How do you cover a patch that is greasy in the middle and charged at the edge? That is the problem posed by this triacylglycerol lipase from Agaricomycetes, an enzyme that splits fats. The site is a sheet of strands showing Trp139, Ile141, Phe164, Ala189, Val191 and Ile227. Around it lie acidic residues (Asp46, Glu137, Asp255, Asp257) and loops with exposed backbone. A binder has to bury oil against the sheet and still satisfy the polar rim.

The binder is a 67-residue minibinder with a short first helix, a loop, a middle helix lying over the strands and a long last helix. All structures and binding outcomes here are computed, plausible perhaps, but not measured.

Target: MTNNAYFKHGSLVGWYDLGGNWTNDHSIGYDPSTSGFRGHVFLSHDNKTAVLSIKGTSAIVFGGGATVWQDKLNDNLLFSCCCARVDWTWSTVCGCFRGGGMCDQRCVEKSLEEESLFYGIGINLYNNLTYMYPGAEIWVIGHSLGGSLASLIGTTFGAPVVAFEAPGEKMAAQRLHLPISAELSSYIAHVYNTADPIPAGACTGPSSICYQAGYALETRCHLGTAIVYDTLSQLHWSSNIRAHFISTIIDQMLDEDWSTKVKKSRKSRLPWPWSGAGEGEGGGDEDERVIEVPKSMPEEDCMECFDWEYGDFPEV

Starting binder, the first reference: DFDDLFGPDGRRRARRALFSFQNPEQLHKLARGLAKGDDADELQKLLRDFRRRFRDALRDFRRFRRR

Here is the predicted structure of the unmutated complex.
Amino acid sequence: MTNNAYFKHGSLVGWYDLGGNWTNDHSIGYDPSTSGFRGHVFLSHDNKTAVLSIKGTSAIVFGGGATVWQDKLNDNLLFSCCCARVDWTWSTVCGCFRGGGMCDQRCVEKSLEEESLFYGIGINLYNNLTYMYPGAEIWVIGHSLGGSLASLIGTTFGAPVVAFEAPGEKMAAQRLHLPISAELSSYIAHVYNTADPIPAGACTGPSSICYQAGYALETRCHLGTAIVYDTLSQLHWSSNIRAHFISTIIDQMLDEDWSTKVKKSRKSRLPWPWSGAGEGEGGGDEDERVIEVPKSMPEEDCMECFDWEYGDFPEV
Amino acid sequence: DFDDLFGPDGRRRARRALFSFQNPEQLHKLARGLAKGDDADELQKLLRDFRRRFRDALRDFRRFRRR
């Protein structure tokens, strides 16, 4: 479902067939003349569940696509500390930077309300779906930008959300004055891994691929609850943008139970000369370490954008 | 004994909500199903289980917001 948002319905490459229990009832924005917001609505056969799957940033996943410009603008509005003012060489996406690390709070709030095109489209779409399917529960899901948009929509309407490898959306939700509460952990979930720099706000700095491509993905704090897979330490992945791809998540992170995944990785990395196949009965220190399934936890006391001061800073 | 924020029903509802998304094994299976979606029967079962728990949590949230 989440993967399919990157493809036109029935694409021979990349589309996962959902089988007979789900229909792709609607597709949004896959015509070239649209706003760049793309997604699918999947309806269960009993008509009691609908899933809105929202497309993420194509340039990060596929190196390009028809919505690259629109994706970049939405990413830079939502996930930057101040209007994509990364350094003095960057053109801003809003006029709220005041110099000296000061950002005008009312200015960024207005800019998100007026210029966050995909959030506005998502809100209107969700409303329309409640009228189209009045007996259905509507879930919102997405990857990357699409995941953060799903969370913002779900926070707005109290809808269940699962987001994959999403940039931190908490600051955007605060700027949009959304109803943030501890109850969001009951129906908003974030799924991401430690090797992906994007959810951590770590795809930054002049050497990063995000910076070089013009993406100001600076925020790291998420709404609701997060299940965080320690792919760096437990699977020995390196920090890499490939860990951001939904196909990598499907094929290499979520493909089996986590404990089984980690056990296979430990066997591959235990080159004991005399270990032999299966000699680890009862004894090895590393073989006896408890493999914990990642906890699902709210991101309490999360802090971000430390170099910025937000307040009432009118223009000179 | 002053821990009756929602009474016995409220405590039961809060526990169900936490179990929904706070249970990492169930969330892992749900995430696997929603990411790919090619096991339609498993996914539909998981969504029905979460849907029931979500309705209970949302009803309580909407009731408090109206007051």

### Mutant 1: H28R

The H28R variant of the binder is predicted to lose a great deal of affinity. His28 is on the middle helix, where it hydrogen-bonds to the target's Tyr229 and the backbone of Glu256 and rests against Tyr229 and Leu254. With Arg28 the model finds no pose it trusts, so the new contacts can't be read. A likely reason is size: arginine is longer than histidine and always charged, in a spot already filled. The reference stays as it was.

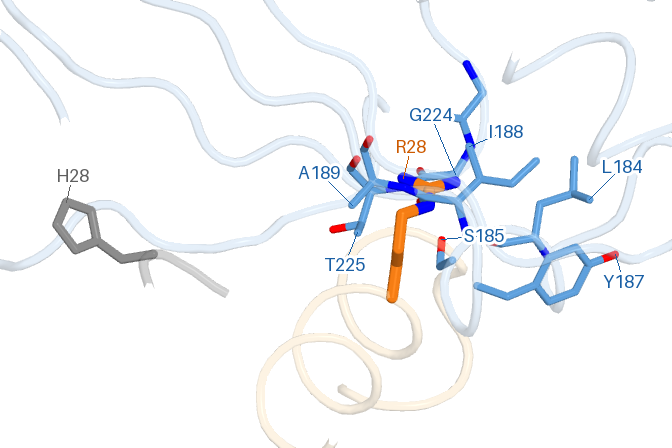
H28R, laid onto the earlier design's pose, near target residues Tyr187, Ile188, Ala189 and Thr225; the old side chain is gray, the new one orange and the target blue. Each close-up shows one of several predicted models, with close polar atoms joined by dashes; a bond that most other predictions lack is treated as absent in the text.

### Mutant 2: A17F

With A17F, the binder is predicted to rank below the reference. Ala17, on the first helix, has no steady contact with the target, and the variant's pose is too uncertain to show what Phe17 does. My inference is that a rigid aromatic ring is hard to place where a tiny side chain sat. The substitution is dropped.

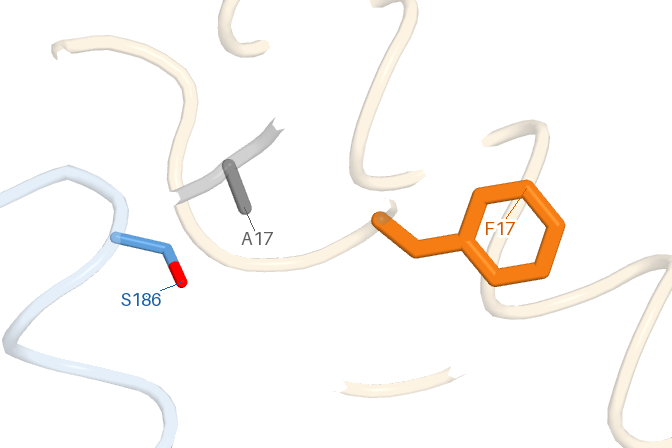
A17F, laid onto the earlier design's pose, with target residue Ser186.

### Mutant 3: F21A, D41V, F50Y

For the F21A, D41V, F50Y variant, the interface with the target is predicted to bind far worse. Phe21, in the loop before the middle helix, is a major anchor: its ring touches Trp139, Ser186, Tyr187, Ile188, Ala189 and Thr225, and its backbone hydrogen-bonds to Ser296. On the last helix, Asp41 hydrogen-bonds to the target's Asn21 and Phe50 lies against Trp139. No reliable pose emerges for the triple mutant. Alanine removes most of the buried ring, which probably hurts, but the three changes can't be separated. None is kept.

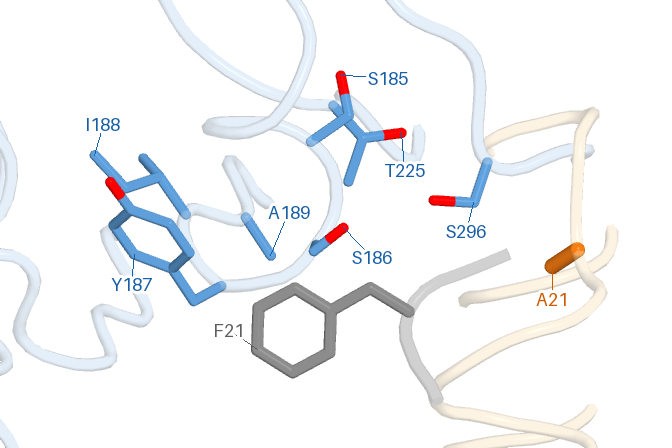
F21A, laid onto the earlier design's pose, with target residues Ser186, Tyr187, Ile188, Ala189, Thr225 and Ser296.

### Mutant 4: Q44L

After Q44L, the binder is predicted to bind more tightly. Gln44, on the last helix, makes only marginal contact with Asn21, Trp22, Ser44 and Asp46 of the target. Leu44 sits firmly against Trp22, Ser44 and Thr49, while Glu25 loses its touch on Val293. The plausible reading is that a greasy side chain gains more from Trp22 and the methyl of Thr49 than an amide with no hydrogen bond there. Leu44 is carried forward in the new reference.

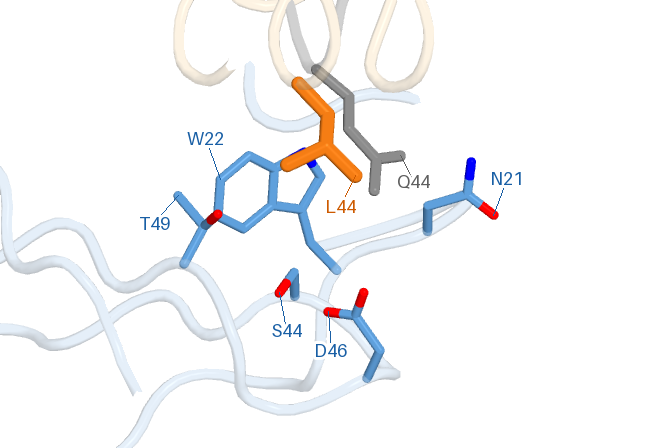
Q44L with target residues Asn21, Trp22, Ser44, Asp46 and Thr49.

### Mutant 5: L18A, K36R, L47R

The L18A, K36R, L47R variant of the binder is predicted to lose affinity. Leu18 only grazes Ser186, and Ala18 has no steady contact. Lys36 touches Ile250; Arg36 keeps that, adds Tyr16 and pairs backbone to backbone with the target's Met1. Leu47, on the last helix, covers Trp22 and Trp139, whereas Arg47 forms a salt bridge with Asp46 and lies along Lys48 and Glu137. The whole pose shifts, and Arg48 gives up its own salt bridge with Asp46. The new charge pair may therefore largely replace an old one, at the cost of greasy cover, though the blame can't be assigned to one change. The reference keeps Leu18, Lys36 and Leu47.

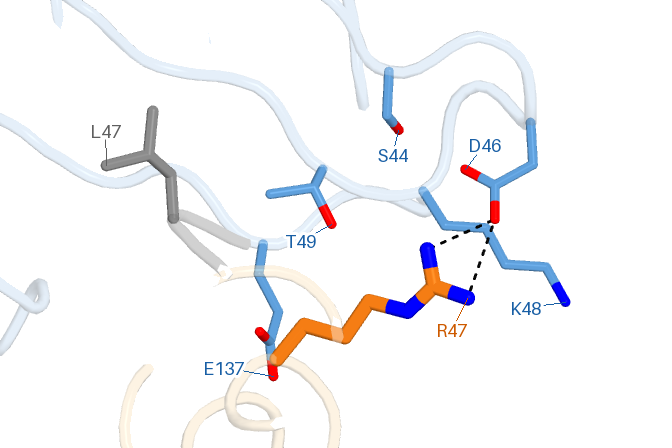
L47R, with the old binder laid onto the new pose, and target residues Ser44, Asp46, Lys48, Thr49 and Glu137.

### Mutant 6: A35Y, L47W, R51W

With A35Y, L47W and R51W, the binder is predicted to rank far below the reference. Ala35, on the middle helix, fits against Phe164 and Ile250. Leu47 covers Trp22 and Trp139, and Arg51 lies over Glu137, Trp139 and Pro160. The model can't place the mutant with confidence. Three bulky aromatics arriving together probably overfill a close-fitting surface, and R51W also removes a positive charge beside Glu137. Which one matters most is unknown, and all three are discarded.

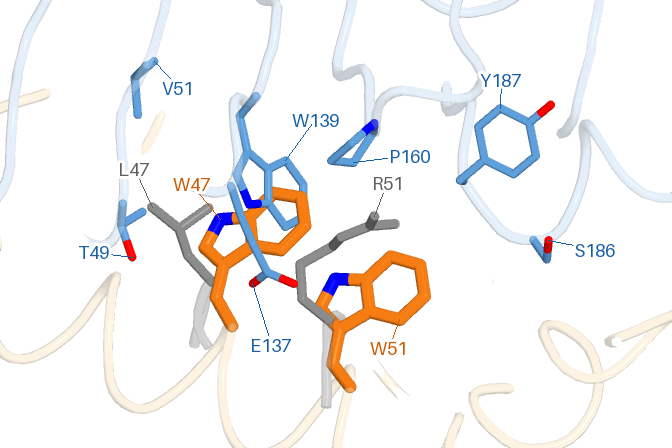
L47W and R51W, laid onto the earlier design's pose, with target residues Val51, Glu137, Trp139, Pro160 and Tyr187.

### Mutant 7: R16Y, S20P, P24S

For the R16Y, S20P, P24S variant, the interface with the target is predicted to bind better. Positions 16 (first helix) and 20 (loop) have no steady target contact before or after. Pro24, at the start of the middle helix, touches Val293; Ser24 instead uses its side chain to hydrogen-bond to the backbone of Pro294 and Ser296. Phe19 also reaches Ser186, and Glu25 regains Val293. A small hydroxyl suits exposed loop backbone in a way proline's side chain can't, so Ser24 is a reasonable contributor, but the trio was only tested together. All three join the reference.

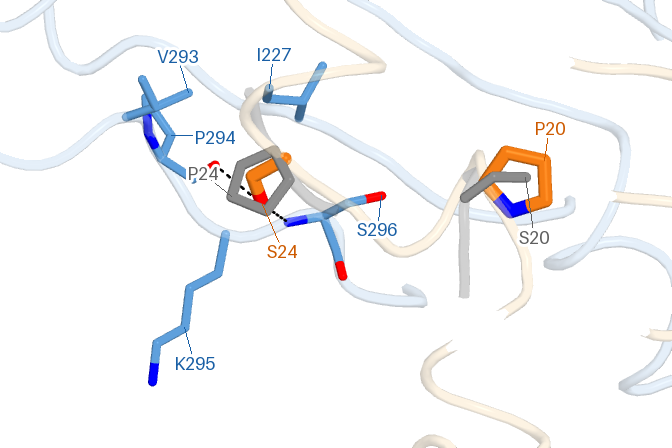
P24S and S20P with target residues Ile227, Val293, Pro294, Lys295 and Ser296.

### Mutant 8: R13D, A40P

After R13D and A40P, the binder is again predicted to bind more tightly. Position 13, in the first loop, has no steady target contact with either residue. Ala40, at the start of the last helix, touches the target's Leu18, Gly19 and Trp22 and hydrogen-bonds to Trp22 through its backbone; Pro40 keeps none of this. His28 also loses Leu254 and the Glu256 backbone, and Leu34 loses a backbone pairing with Thr2. The contacts alone would suggest the opposite result, so they don't explain it. Both substitutions go into the new reference.

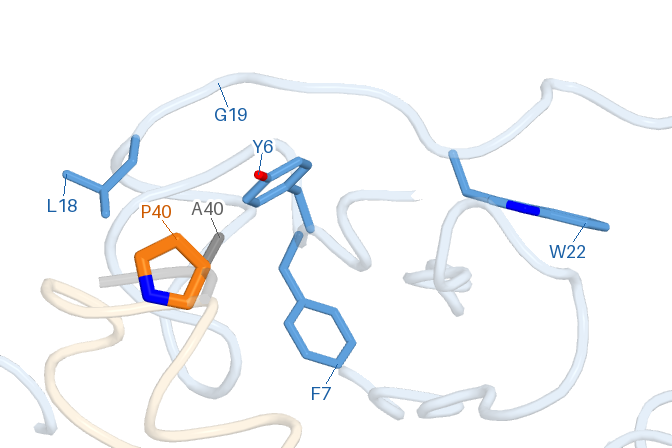
A40P with target residues Tyr6, Phe7, Leu18, Gly19 and Trp22.

### Mutant 9: P8A, A17R, A57L

The P8A, A17R, A57L variant of the binder is predicted to keep its affinity. Pro8 is in the first loop, Ala17 on the first helix and Ala57 on the last helix. None has a steady target contact before or after, which fits the flat result. The reference is unchanged.

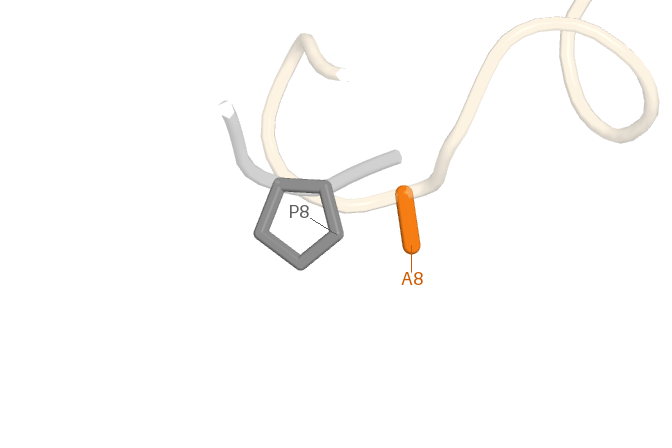
P8A, with the old binder laid onto the new pose; no target residue is close enough to be drawn.

### Mutant 10: L30F, A35Y, K36S

With L30F, A35Y and K36S, the binder is predicted to rank far below the reference. All three are on the middle helix: Leu30 lies against Trp139, Ala35 against Phe164, and Lys36 only brushes Ile250, Leu254 and Asp255. The variant's pose is not dependable. Added bulk at 30 and 35, on the side facing the sheet, is the likelier problem, though the set doesn't say which. The reference stands.

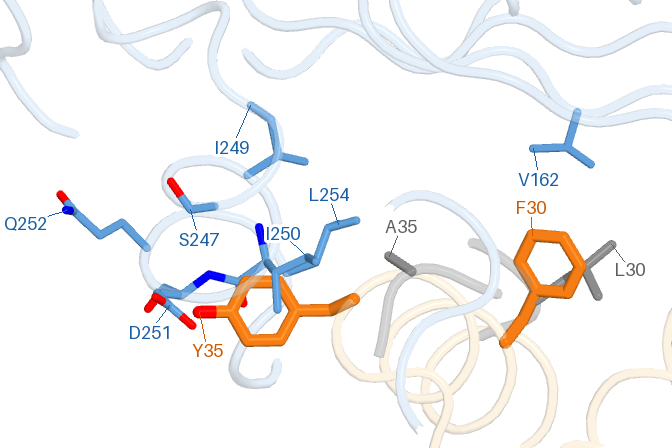
A35Y and L30F, laid onto the earlier design's pose, with target residues Val162, Ile249, Ile250 and Leu254.

### Mutant 11: Q22Y, A31Q, L43I

For the Q22Y, A31Q, L43I variant, the interface with the target is predicted to bind far worse. Gln22, in the loop, hydrogen-bonds to Thr225 and to the backbone of Ser185. Ala31, on the middle helix, nestles against Phe164 and Val191, while Leu43 has no steady target contact. Once more the mutant has no trustworthy pose. Q22Y gives up the amide, and A31Q puts a polar group against greasy residues; either could be costly, and the test doesn't separate them. None is adopted.

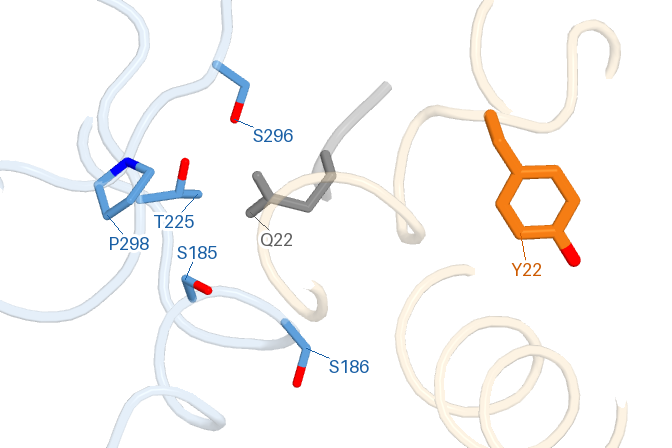
Q22Y, laid onto the earlier design's pose, with target residues Ser185, Ser186, Thr225, Ser296 and Pro298.

### Mutant 12: R32K

After R32K, the binder is predicted to bind about as before. Arg32, on the middle helix, hydrogen-bonds to the backbone of Leu254 and Asp255, forms a salt bridge with Asp257 and touches Leu254 and Glu256. Lys32 makes only light contact with Leu254, Asp255 and Glu256. That is a big loss on paper for no clear change. Keeping the positive charge near these acids may be what compensates. Arg32 remains in the reference.

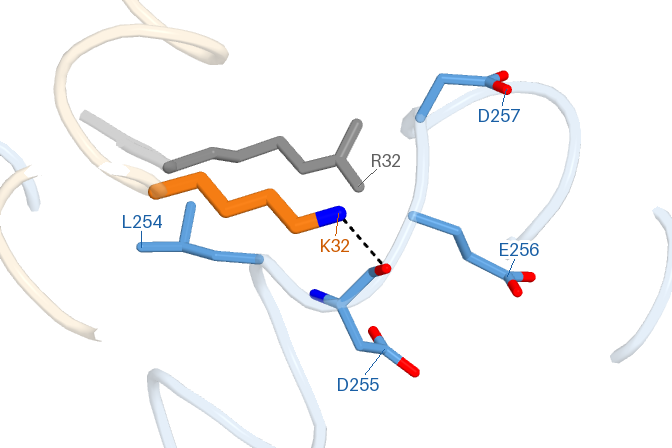
R32K with target residues Leu254, Asp255, Glu256 and Asp257.

### Mutant 13: F21Y, R32E, G37Y

The F21Y, R32E, G37Y variant of the binder is predicted to lose a great deal of affinity. Phe21 is the loop anchor described above, Arg32 faces the acidic rim, and Gly37, in the turn after the middle helix, has no steady target contact. The model offers no credible pose. R32E sets a negative charge among Asp255, Glu256 and Asp257, where repulsion is expected, but F21Y and G37Y could contribute too. All three are rejected.

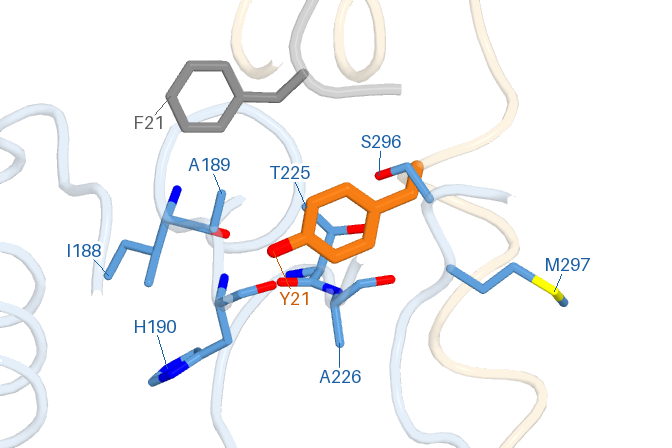
F21Y, laid onto the earlier design's pose, with target residues Ile188, Ala189, Thr225, Ser296 and Met297.

### Mutant 14: L58M

With L58M, the binder is predicted to rank alongside the reference. Leu58, on the last helix, has no steady target contact; Met58 touches Glu183. Elsewhere Phe6 gains Ser186, Pro8 gains Glu300 and Arg11 gains Pro298, while Gln22 loses its hydrogen bond to Thr225. These small gains and the loss may roughly cancel. Leu58 stays.

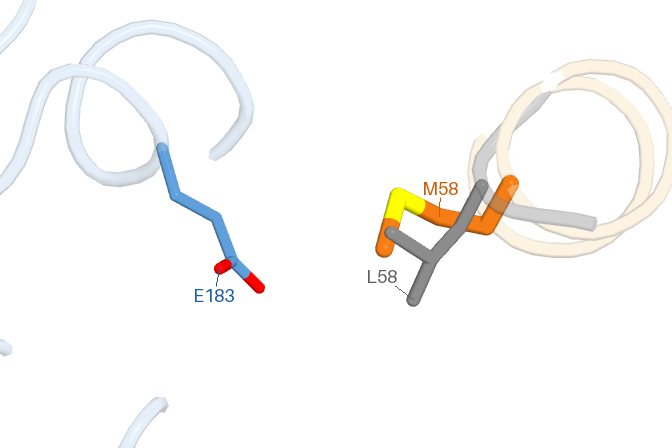
L58M with target residue Glu183.

### Mutant 15: L44V

For the L44V variant, the interface with the target is predicted to bind no differently. Leu44, carried since Q44L, touches Ser44 and Thr49; the shorter Val44 keeps only Ser44. Both side chains are greasy, which may be why so little changes. The reference keeps leucine.

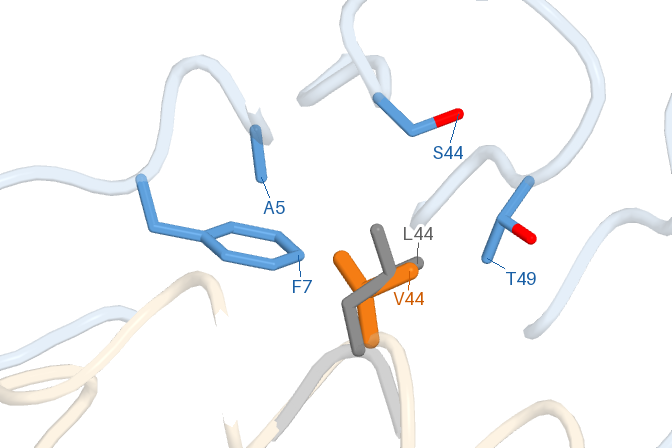
L44V with target residues Ala5, Phe7, Ser44 and Thr49.

### Mutant 16: Y16N, L30F, R32A

After Y16N, L30F and R32A, the binder is predicted to bind much more loosely. Tyr16, on the first helix, now touches Ser185, Leu30 covers Trp139, and Arg32 holds the Leu254 to Asp257 stretch. The mutant's pose can't be relied on. R32A deletes the positive charge that R32K preserved, a plausible part of the loss, but it shares the test with two other changes. The reference holds.

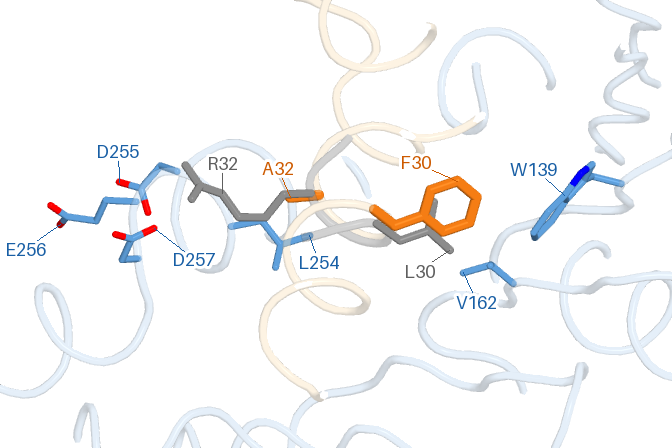
R32A and L30F with target residues Trp139, Val162, Leu254, Asp255 and Asp257.

### Mutant 17: F19D, F21A, R65A

The F19D, F21A, R65A variant of the binder is predicted to lose a great deal of affinity. Phe19 touches Ser186 and Phe21 is the loop anchor; Asp19 and Ala21 have no steady contact at all. Arg65, near the end of the last helix, had none to begin with. The pose shifts, Gln22 loses both hydrogen bonds and Ala35 comes away from Phe164. Losing two aromatic rings from one loop is the probable cause, without a clean split between them. The substitutions are not kept.

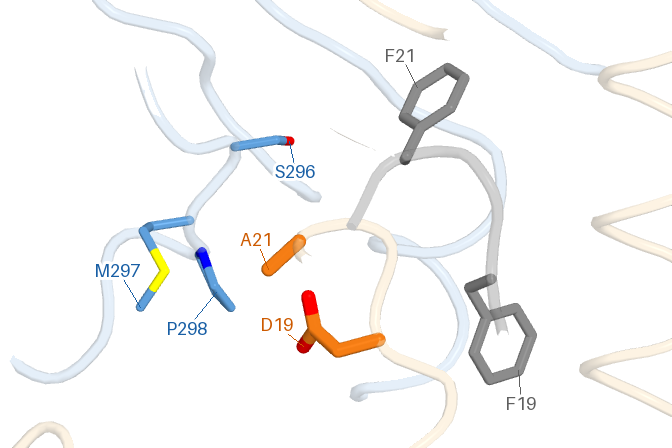
F21A and F19D, with the old binder laid onto the new pose, and target residues Ser296, Met297 and Pro298.

### Where the design ends up

The best design overall is the reference set by mutant 8: the starting binder plus Q44L, R16Y, S20P, P24S, R13D and A40P. It is predicted to bind far better than the start.

Final binder: DFDDLFGPDGRRDARYALFPFQNSEQLHKLARGLAKGDDPDELLKLLRDFRRRFRDALRDFRRFRRR

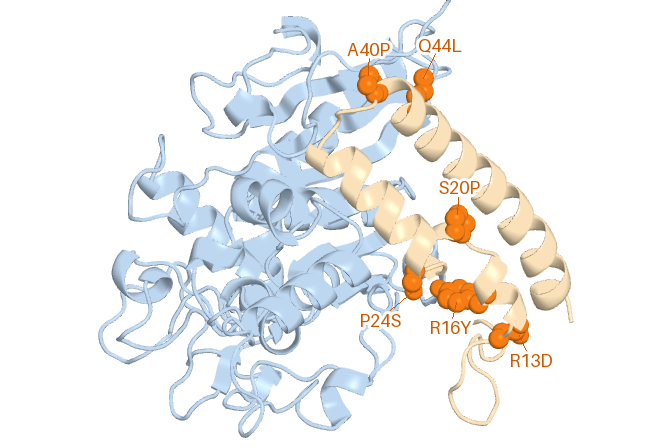
The whole final complex, with the target pale blue, the binder pale orange and the side chains that differ from the start as orange spheres.

### What this target wants from a binder

The predictions favor an aromatic anchor at 21, set among Trp139, Ile188 and Ala189. Every variant that changed Phe21, even to tyrosine, fell far behind, though always with other substitutions alongside. The middle helix seems to want greasy side chains of the right size over the sheet: leucine at 30 and alanine at 31 and 35. Larger or more polar replacements there only appeared in losing combinations, so the caution is sensible but unproven for each position.

At the rim, match the charge. Position 32 tolerates arginine or lysine beside Asp255 and Asp257, while the variants with glutamate or alanine did badly in company. His28 has the clearest single-change warning, since arginine alone was predicted to be very costly. Gln22 and Ser24 offer polar groups to exposed backbone, a sound match, though neither was isolated.

On the last helix, the predictions favor a greasy side chain at position 44: leucine came out ahead of glutamine as a lone change, and valine did about as well as leucine. Leucine at 47 looks worth keeping over Trp139, since the sets with arginine or tryptophan there lost. Avoid crowding the sheet with extra rings, and don't judge by contacts alone: R13D with A40P gave up several and was still predicted to improve.